# Side-chain swaps in a nanobody against an anti-sigma factor antagonist

The target, an anti-sigma factor antagonist: MIIRTELEPSRRVVHLVGRFDAHEAPVFRDVVHPLLTAEFTVLHIDLAQVAFVDSTALSELVRLQKAARAVNGEVILVDVSDPVRVILEITELAPLFTIEQTSAESL

The starting nanobody (VHH): QVQLVESGGGMVQPGGSLRLSCAASGFTFSFYYLHWVRRAPGKGPEWVSTILYPGGATYYADSVKGRFTISRDNAKNTLYLQMNSLKPEDTALYYCAKSDVFSRYGNLEGAYWGQGTQVTVSS

Here is the predicted structure of the unmutated complex.
Amino acid sequence: MIIRTELEPSRRVVHLVGRFDAHEAPVFRDVVHPLLTAEFTVLHIDLAQVAFVDSTALSELVRLQKAARAVNGEVILVDVSDPVRVILEITELAPLFTIEQTSAESL
Amino acid sequence: QVQLVESGGGMVQPGGSLRLSCAASGFTFSFYYLHWVRRAPGKGPEWVSTILYPGGATYYADSVKGRFTISRDNAKNTLYLQMNSLKPEDTALYYCAKSDVFSRYGNLEGAYWGQGTQVTVSS
Repeated sequence: MIIRTELEPSRRVVHLVGRFDAHEAPVFRDVVHPLLTAEFTVLHIDLAQVAFVDSTALSELVRLQKAARAVNGEVILVDVSDPVRVILEITELAPLFTIEQTSAESL
Repeated sequence: QVQLVESGGGMVQPGGSLRLSCAASGFTFSFYYLHWVRRAPGKGPEWVSTILYPGGATYYADSVKGRFTISRDNAKNTLYLQMNSLKPEDTALYYCAKSDVFSRYGNLEGAYWGQGTQVTVSS
């Protein structure tokens, strides 16, 4: 998995590319959890290029949301791919997140 | 304007040590992943090490693990590489790099590079 971060003074966005699974969970923790602070309480997680998640990856997203709520913030999932969206729905985890779609350029 | 200036290279005998430095300017040092990359004679670039921010986690290529230590001083905008137990195979031009991309496999596509400092390990 490749992780790209946008670390601006006012906004933090994390772009994930590839498979998010148990092998990548430690890297996700090392990169992403420290981005939540008392000064930066909202993270956008771009999942547009993530075609697979496993139970460990879902657990990491839930833990991140709990950490964000502890600082009065939230995790926002952006452009969730169809395979990942189905998993979030089947596991009943979708309601735990704010899920956003950028404009669909479906023409 | 972004600048990365490496220093501390030189000649050393096998088993010796060197400490490389990279002075950074022109960007917010604490907003980027920082890397060491090396280019040996006749070879392509080889990722050596990465230090993350803000968590400060460190990652190493298997070839240097246990011998090299990456560190950063955010107050001085300086990246370091402590190289111990040097081998002739460590002979290379060593570059400092910054990026907003990380992979545990050392993908540095789109990184900004310094000009490098030469390390030569010979008997």

The modelled site had two parts: a strand near the target's N-terminus, running through I3, R4, T5 and L7, and a helical stretch carrying V27, D30, V31, P34 and L35, with H23 just before it. The nanobody's CDR1 met the strand, CDR2 met the helix, and CDR3 reached both. Numbering is sequential along each chain, with no antibody scheme applied.

All structures and binding effects described here were computed, and none was measured. Each step was made on the working design, meaning the best one up to that point, and compared with it.

## 1. P54D/N107D

P54 in CDR2 rested against target P34 and L35, while N107 in CDR3 only grazed target I2. The pair gave a predicted loss and was dropped. Neither aspartate held a lasting contact, although binder Y53 reached target L35 and binder Y33 shifted its packing from target T5 to V31. Either swap could have been responsible.

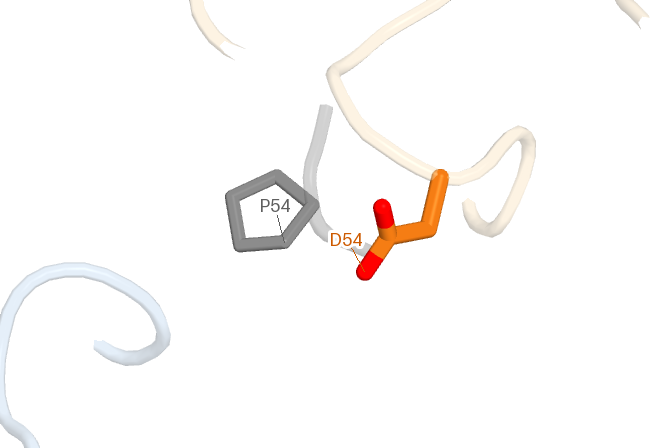
P54D with the old binder laid onto the new pose, old side chain gray and new orange; target residues, blue in the close-ups, are too distant to appear here. These views use one predicted model apiece and draw its polar contacts as dashes; the text follows the consensus of the predictions, so the two can differ.

## 2. Y59N

Y59 in CDR2 lay against target V27 and hydrogen-bonded to D30. Asparagine was predicted to weaken binding greatly, so tyrosine stayed. The variant could not be placed reliably on the target. A short amide probably could not span the distance to the helix or cover its valine as a ring did.

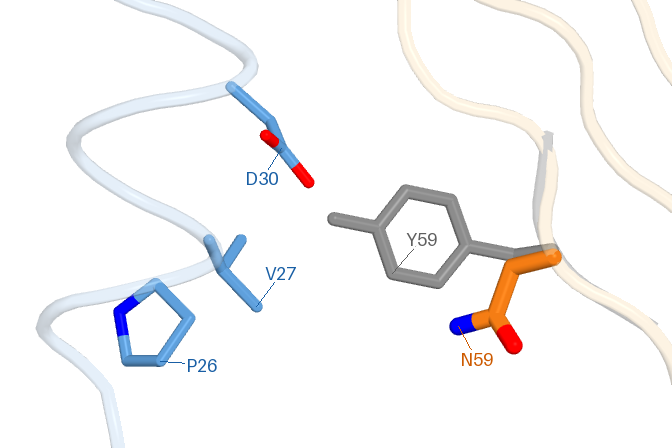
Y59N laid onto the earlier design's pose, beside target P26, V27 and D30.

## 3. A57R/D100S

A57 in CDR2 touched target D30. D100 in CDR3 sat against target R4 and shared a backbone hydrogen bond with T5. The result was a large predicted loss, and neither swap was kept. No dependable pose emerged. Arginine may have crowded the helix, or serine may have given up an attraction to R4, but this step could not separate the two.

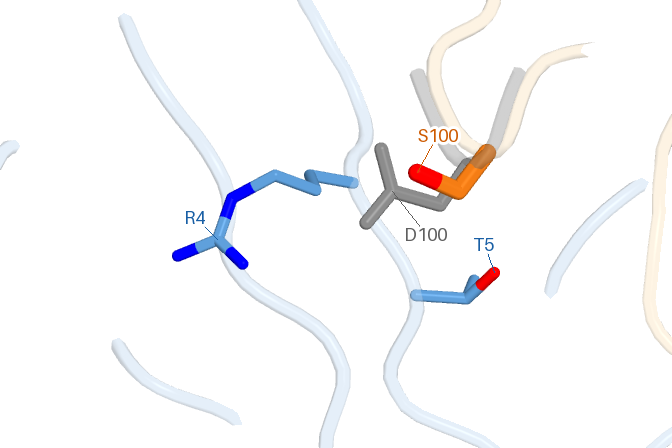
D100S with target R4 and T5.

## 4. F31D

F31 in CDR1 leaned on target L7. Aspartate brought a predicted gain and entered the working design. It still touched L7, and binder Y53 now also met L7 and hydrogen-bonded to target T5. The position evidently did not need a large hydrophobe. The added Y53 contacts may explain the gain, perhaps with a longer-range attraction to target R12, though no salt bridge appeared.

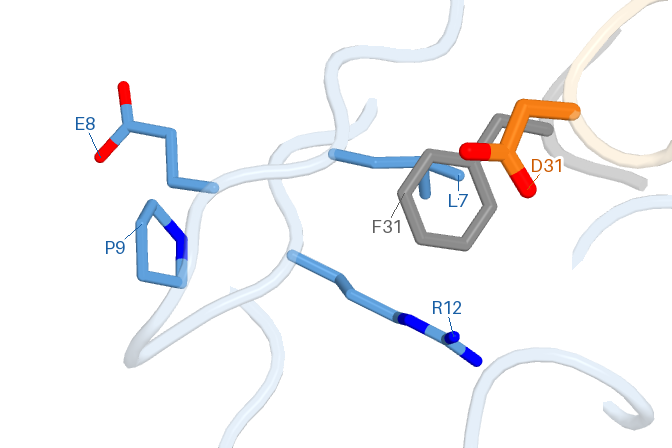
F31D with target L7, E8, P9 and R12.

## 5. Y33A

Y33 in CDR1 both touched and hydrogen-bonded to target T5. Trimming it to alanine was expected to hurt, and the swap was set aside. A33 made no consistent contact, and binder D31 and Y53 lost their hold on the strand. Y53 turned to target V31 and P34, while binder Y32 took over at L7. Removing the ring probably left a gap that the loops shifted around.

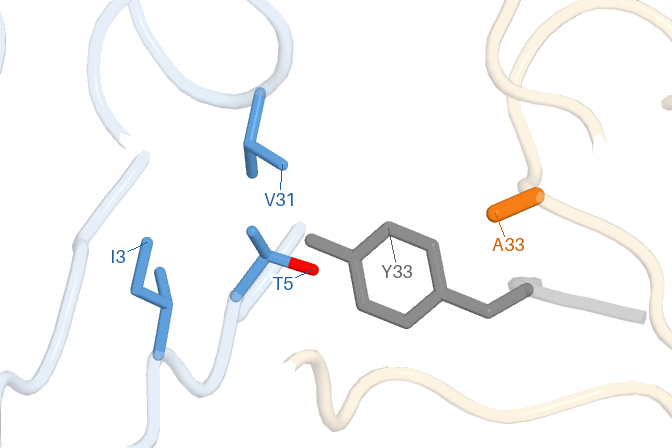
Y33A with target I3, T5 and V31.

## 6. Y33M

The same tyrosine, bonded to target T5, was next replaced with methionine. This was a predicted loss, so the working design stood. M33 only brushed T5, and binder D31 and Y53 again lost their strand contacts, although binder D100 added a hydrogen bond from its backbone to T5. A flexible hydrophobe seemed a poor substitute for a flat ring.

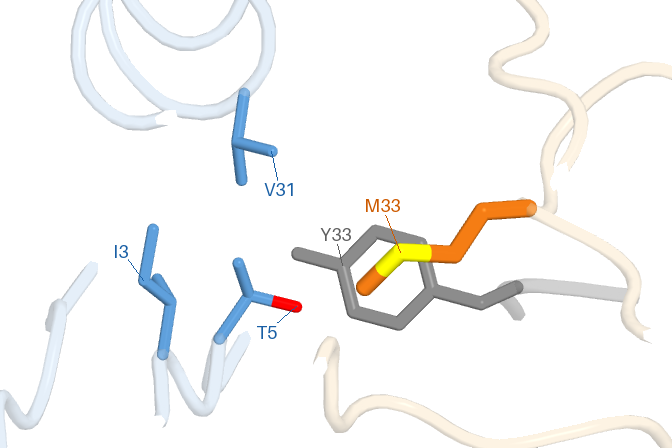
Y33M with target I3, T5 and V31.

## 7. Y33F/L34M

Here Y33 gave up the hydroxyl with which it could bond to target T5, and its CDR1 neighbour L34, which had no regular target contact, became methionine. Together they were predicted to strengthen binding, and both were carried forward. F33 settled against target V31, while M34 stayed out of the interface. A nonpolar ring plausibly suited the valine, but M34 could have acted within the nanobody, so the credit belongs to the pair.

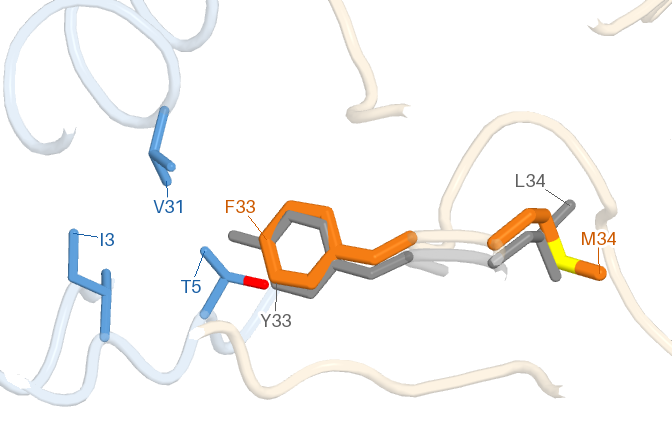
Y33F/L34M with target I3, T5 and V31.

## 8. L52Y

L52 in CDR2 nestled against target D30 and V31. Tyrosine was expected to hurt and was not kept. It touched only V31, binder Y53 lost target T5 and L7, and binder Y59 lost its packing against D30. The larger side chain may have pushed its neighbours out of place.

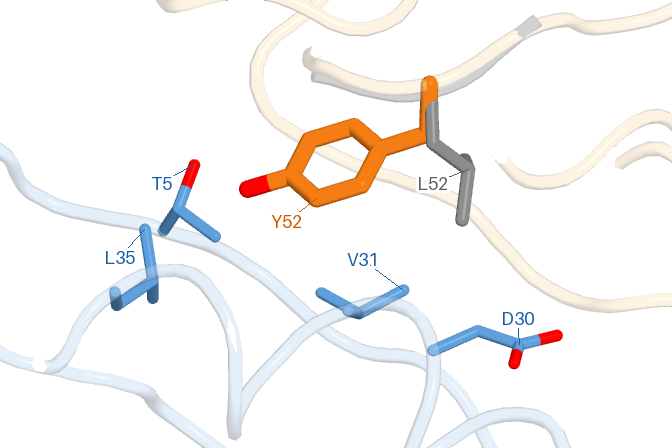
L52Y with target T5, D30, V31 and L35.

## 9. R104Y

R104 in CDR3 lay along target H23 and V27, hydrogen-bonding to both the backbone and side chain of H23. A large predicted loss followed, and arginine stayed. Tyrosine kept the V27 contact but nothing with H23. This suggested a need for a long, flexible side chain with a hydrogen-bond donor, and perhaps a positive charge, at its tip.

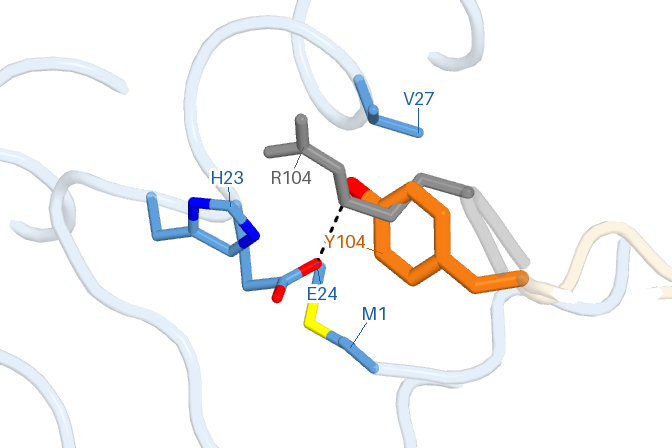
R104Y with target M1, H23, E24 and V27.

## 10. Y59D

In the working design, Y59 touched target V27 and D30 and hydrogen-bonded to the latter. Aspartate was predicted to weaken binding sharply and was discarded. The pose became uncertain. Most likely the swap both uncovered V27 and replaced a donor to D30 with a repelling negative charge.

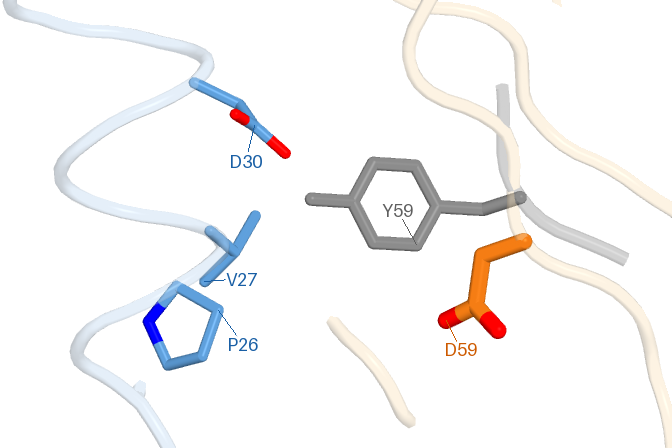
Y59D with target P26, V27 and D30.

## 11. L52E

Glutamate replaced the CDR2 leucine that contacted target D30 and V31. It was expected to hurt badly, so L52 remained. There was no trustworthy complex to inspect, but a carboxylate would be poorly placed between an acid and a nonpolar valine. Taken with L52Y, this pointed to a preference for a medium-sized hydrophobe.

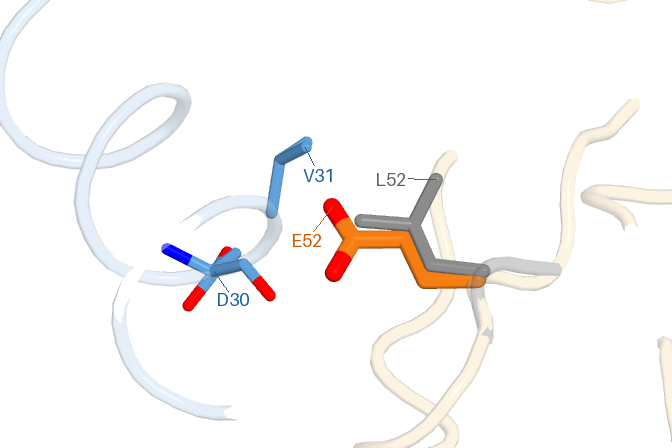
L52E laid onto the earlier design's pose, beside target D30 and V31.

## 12. F33N/Y59I

Two binder rings changed at once: F33, which touched target V31, and Y59, which engaged V27 and D30. The predicted loss was large, and both rings were retained. The variant found no convincing binding position. Asparagine offers little nonpolar surface and isoleucine's side chain cannot donate a hydrogen bond, so either or both may have mattered.

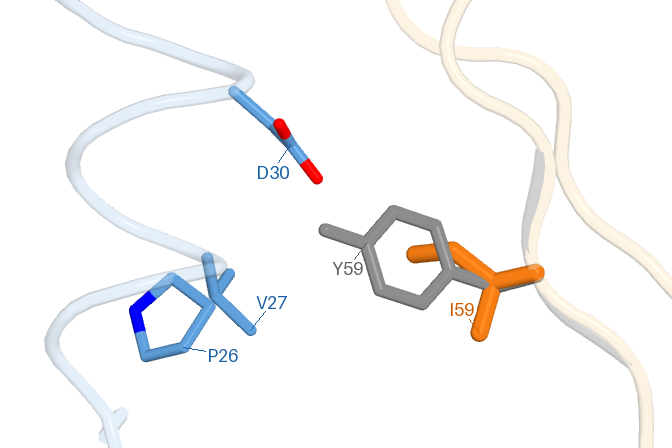
Y59I laid onto the earlier design's pose, beside target P26, V27 and D30.

## 13. F33S/D100A

F33 sat against target V31, and D100 paired through its backbone with target T5. This combination was predicted to weaken binding severely and went no further. Its placement was unreliable. Since alanine can still make a backbone bond, and removing the ring at 33 had already been unfavorable, F33S was the likelier cause, though it was not tested alone.

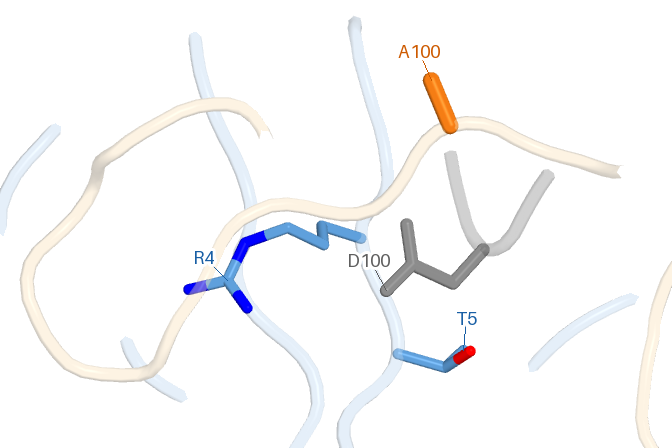
D100A laid onto the earlier design's pose, beside target R4 and T5.

## 14. Y59W

Tryptophan took the place of Y59, the partner of target V27 and D30. Predicted binding was essentially unchanged, and the working design kept tyrosine. W59 preserved the V27 contact and the hydrogen bond to D30 and also reached target P26, while binder P54 lost target L35. An aromatic ring bearing a donor appeared to be what this position needed.

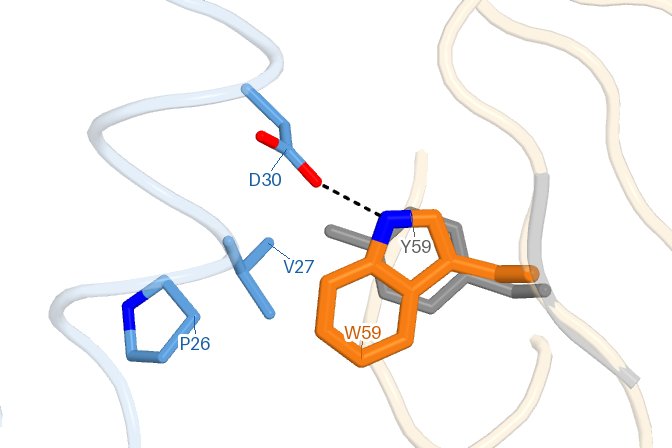
Y59W with target P26, V27 and D30.

## 15. S103W

S103 in CDR3 touched target I2. Tryptophan produced a large predicted loss and was rejected. It still met I2, but binder Y53 lost its bond to target T5, P54 came away from target L35, and R104 from target V27. The bulk may have tilted the nanobody, with effects across the site.

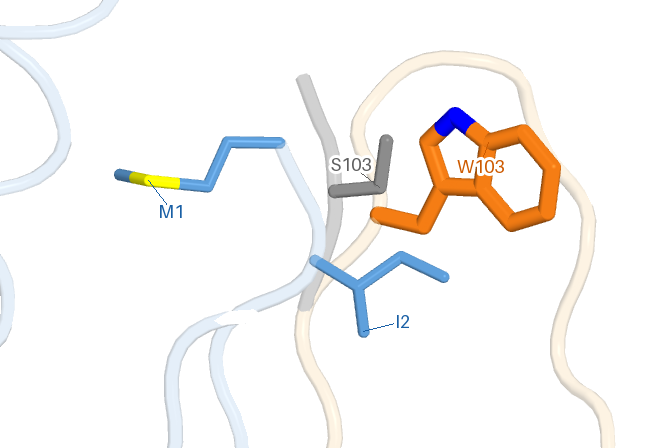
S103W with target M1 and I2.

## 16. F102Y

F102 in CDR3 shared a backbone hydrogen bond with target I3 and rested on V27. Adding a hydroxyl was expected to hurt a great deal, so phenylalanine stayed. Y102 kept both contacts, yet binder Y59 lost its packing with target V27 and D30, and R104 also left V27. Possibly the nonpolar space between strand and helix could not take a hydroxyl without displacing these neighbours.

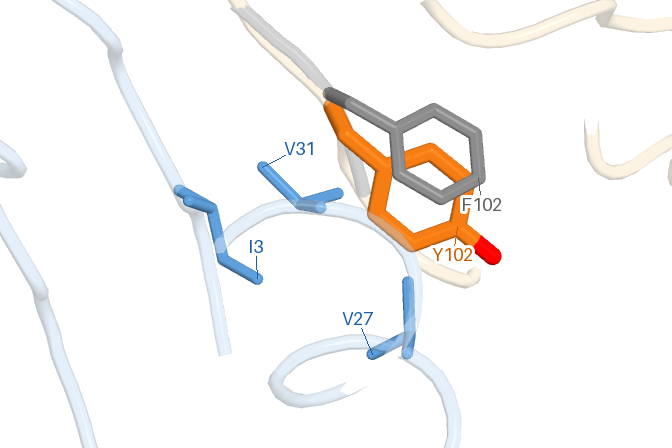
F102Y with target I3, V27 and V31.

## 17. P54D

The CDR2 proline against target P34 and L35 was now swapped alone. It gave a predicted gain and joined the working design. D54 itself made no persistent contact. Binder Y53 left target T5 and L7 to lie against V31 and P34, hydrogen-bonding to the V31 backbone, while binder Y59 lost its packing with D30.

Removing proline may have let the loop seat Y53 on the helix. The contrast with step 1 could reflect N107D or the CDR1 swaps adopted since.

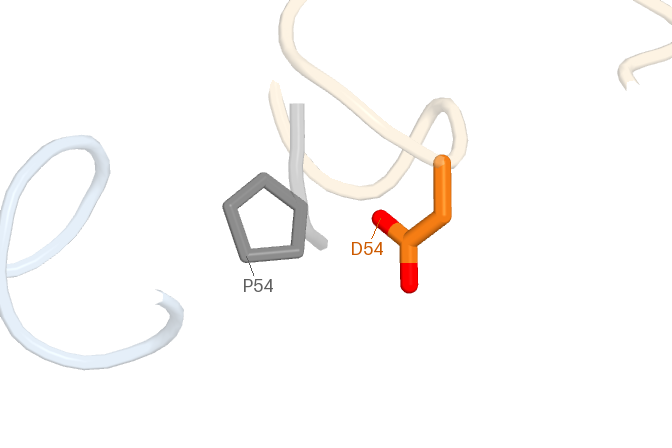
P54D with the old binder laid onto the new pose and no target residue near enough to draw.

## 18. S103K

By now S103 only skimmed target M1 and I2. Lysine was predicted to weaken binding and was left out. It made fuller contact with I2, but binder F33 lost a contact with target T5, and R104 lost target V27. As with tryptophan, a larger residue here seemed to cost contacts elsewhere.

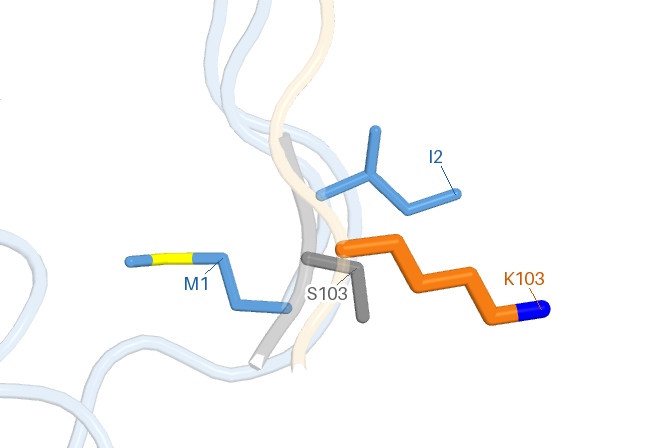
S103K with target M1 and I2.

## 19. D100S/R104K

D100 paired with the backbone of target T5, while R104 touched target H23 and V27 and bonded to the H23 backbone. The prediction was about level, so the working design was unchanged. S100 kept the backbone bond. K104 reproduced arginine's contacts, adding a hydrogen bond to the H23 side chain and a salt bridge with target E24.

Both swaps looked tolerable, although opposite effects could have cancelled. That cast some suspicion on A57R in step 3.

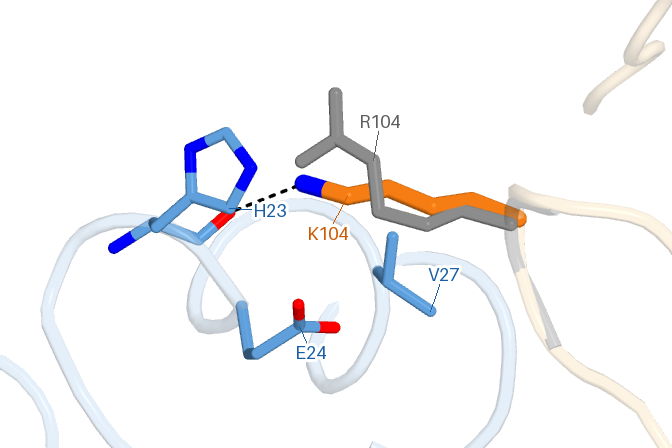
R104K with target H23, E24 and V27.

## The final design and what the target wants

The best design came from step 17 and carried F31D/Y33F/L34M/P54D, a large predicted gain over the start with a confidently modelled interface.

Its sequence: QVQLVESGGGMVQPGGSLRLSCAASGFTFSDYFMHWVRRAPGKGPEWVSTILYDGGATYYADSVKGRFTISRDNAKNTLYLQMNSLKPEDTALYYCAKSDVFSRYGNLEGAYWGQGTQVTVSS

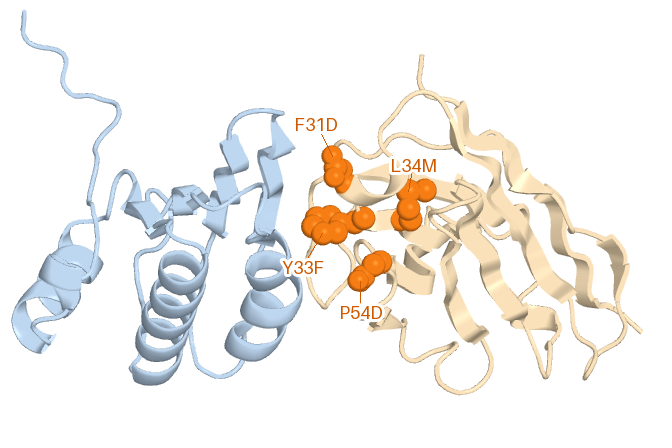
The whole final complex, with the target pale blue, the binder pale orange and side chains that differ from the start as orange spheres.

Along the target strand, the predictions favored backbone pairing by CDR3, with binder 100 bonded to T5, binder 102 bonded to I3, and V101 against R4 between them. They preferred phenylalanine to tyrosine at 102 and a small serine at 103. At 104 they favored a long, positive side chain that reached target H23: arginine, or possibly lysine.

On the helix, they favored nonpolar cover for target V27 and V31 and a hydrogen-bond donor for D30. In the binder, that meant an aromatic ring at 33, best as phenylalanine together with M34, leucine at 52, and tyrosine or tryptophan at 59. Aspartate was favored at binder 31 and, in the later background, at 54, each time alongside new contacts for Y53.

The predictions argued against acids at binder 52 or 59, next to target D30, against removing the rings at 33 or 59, and against extra bulk at 52, 102 or 103. Several unfavorable swaps kept their own contacts while other residues lost theirs, so a swap is best judged across the whole interface.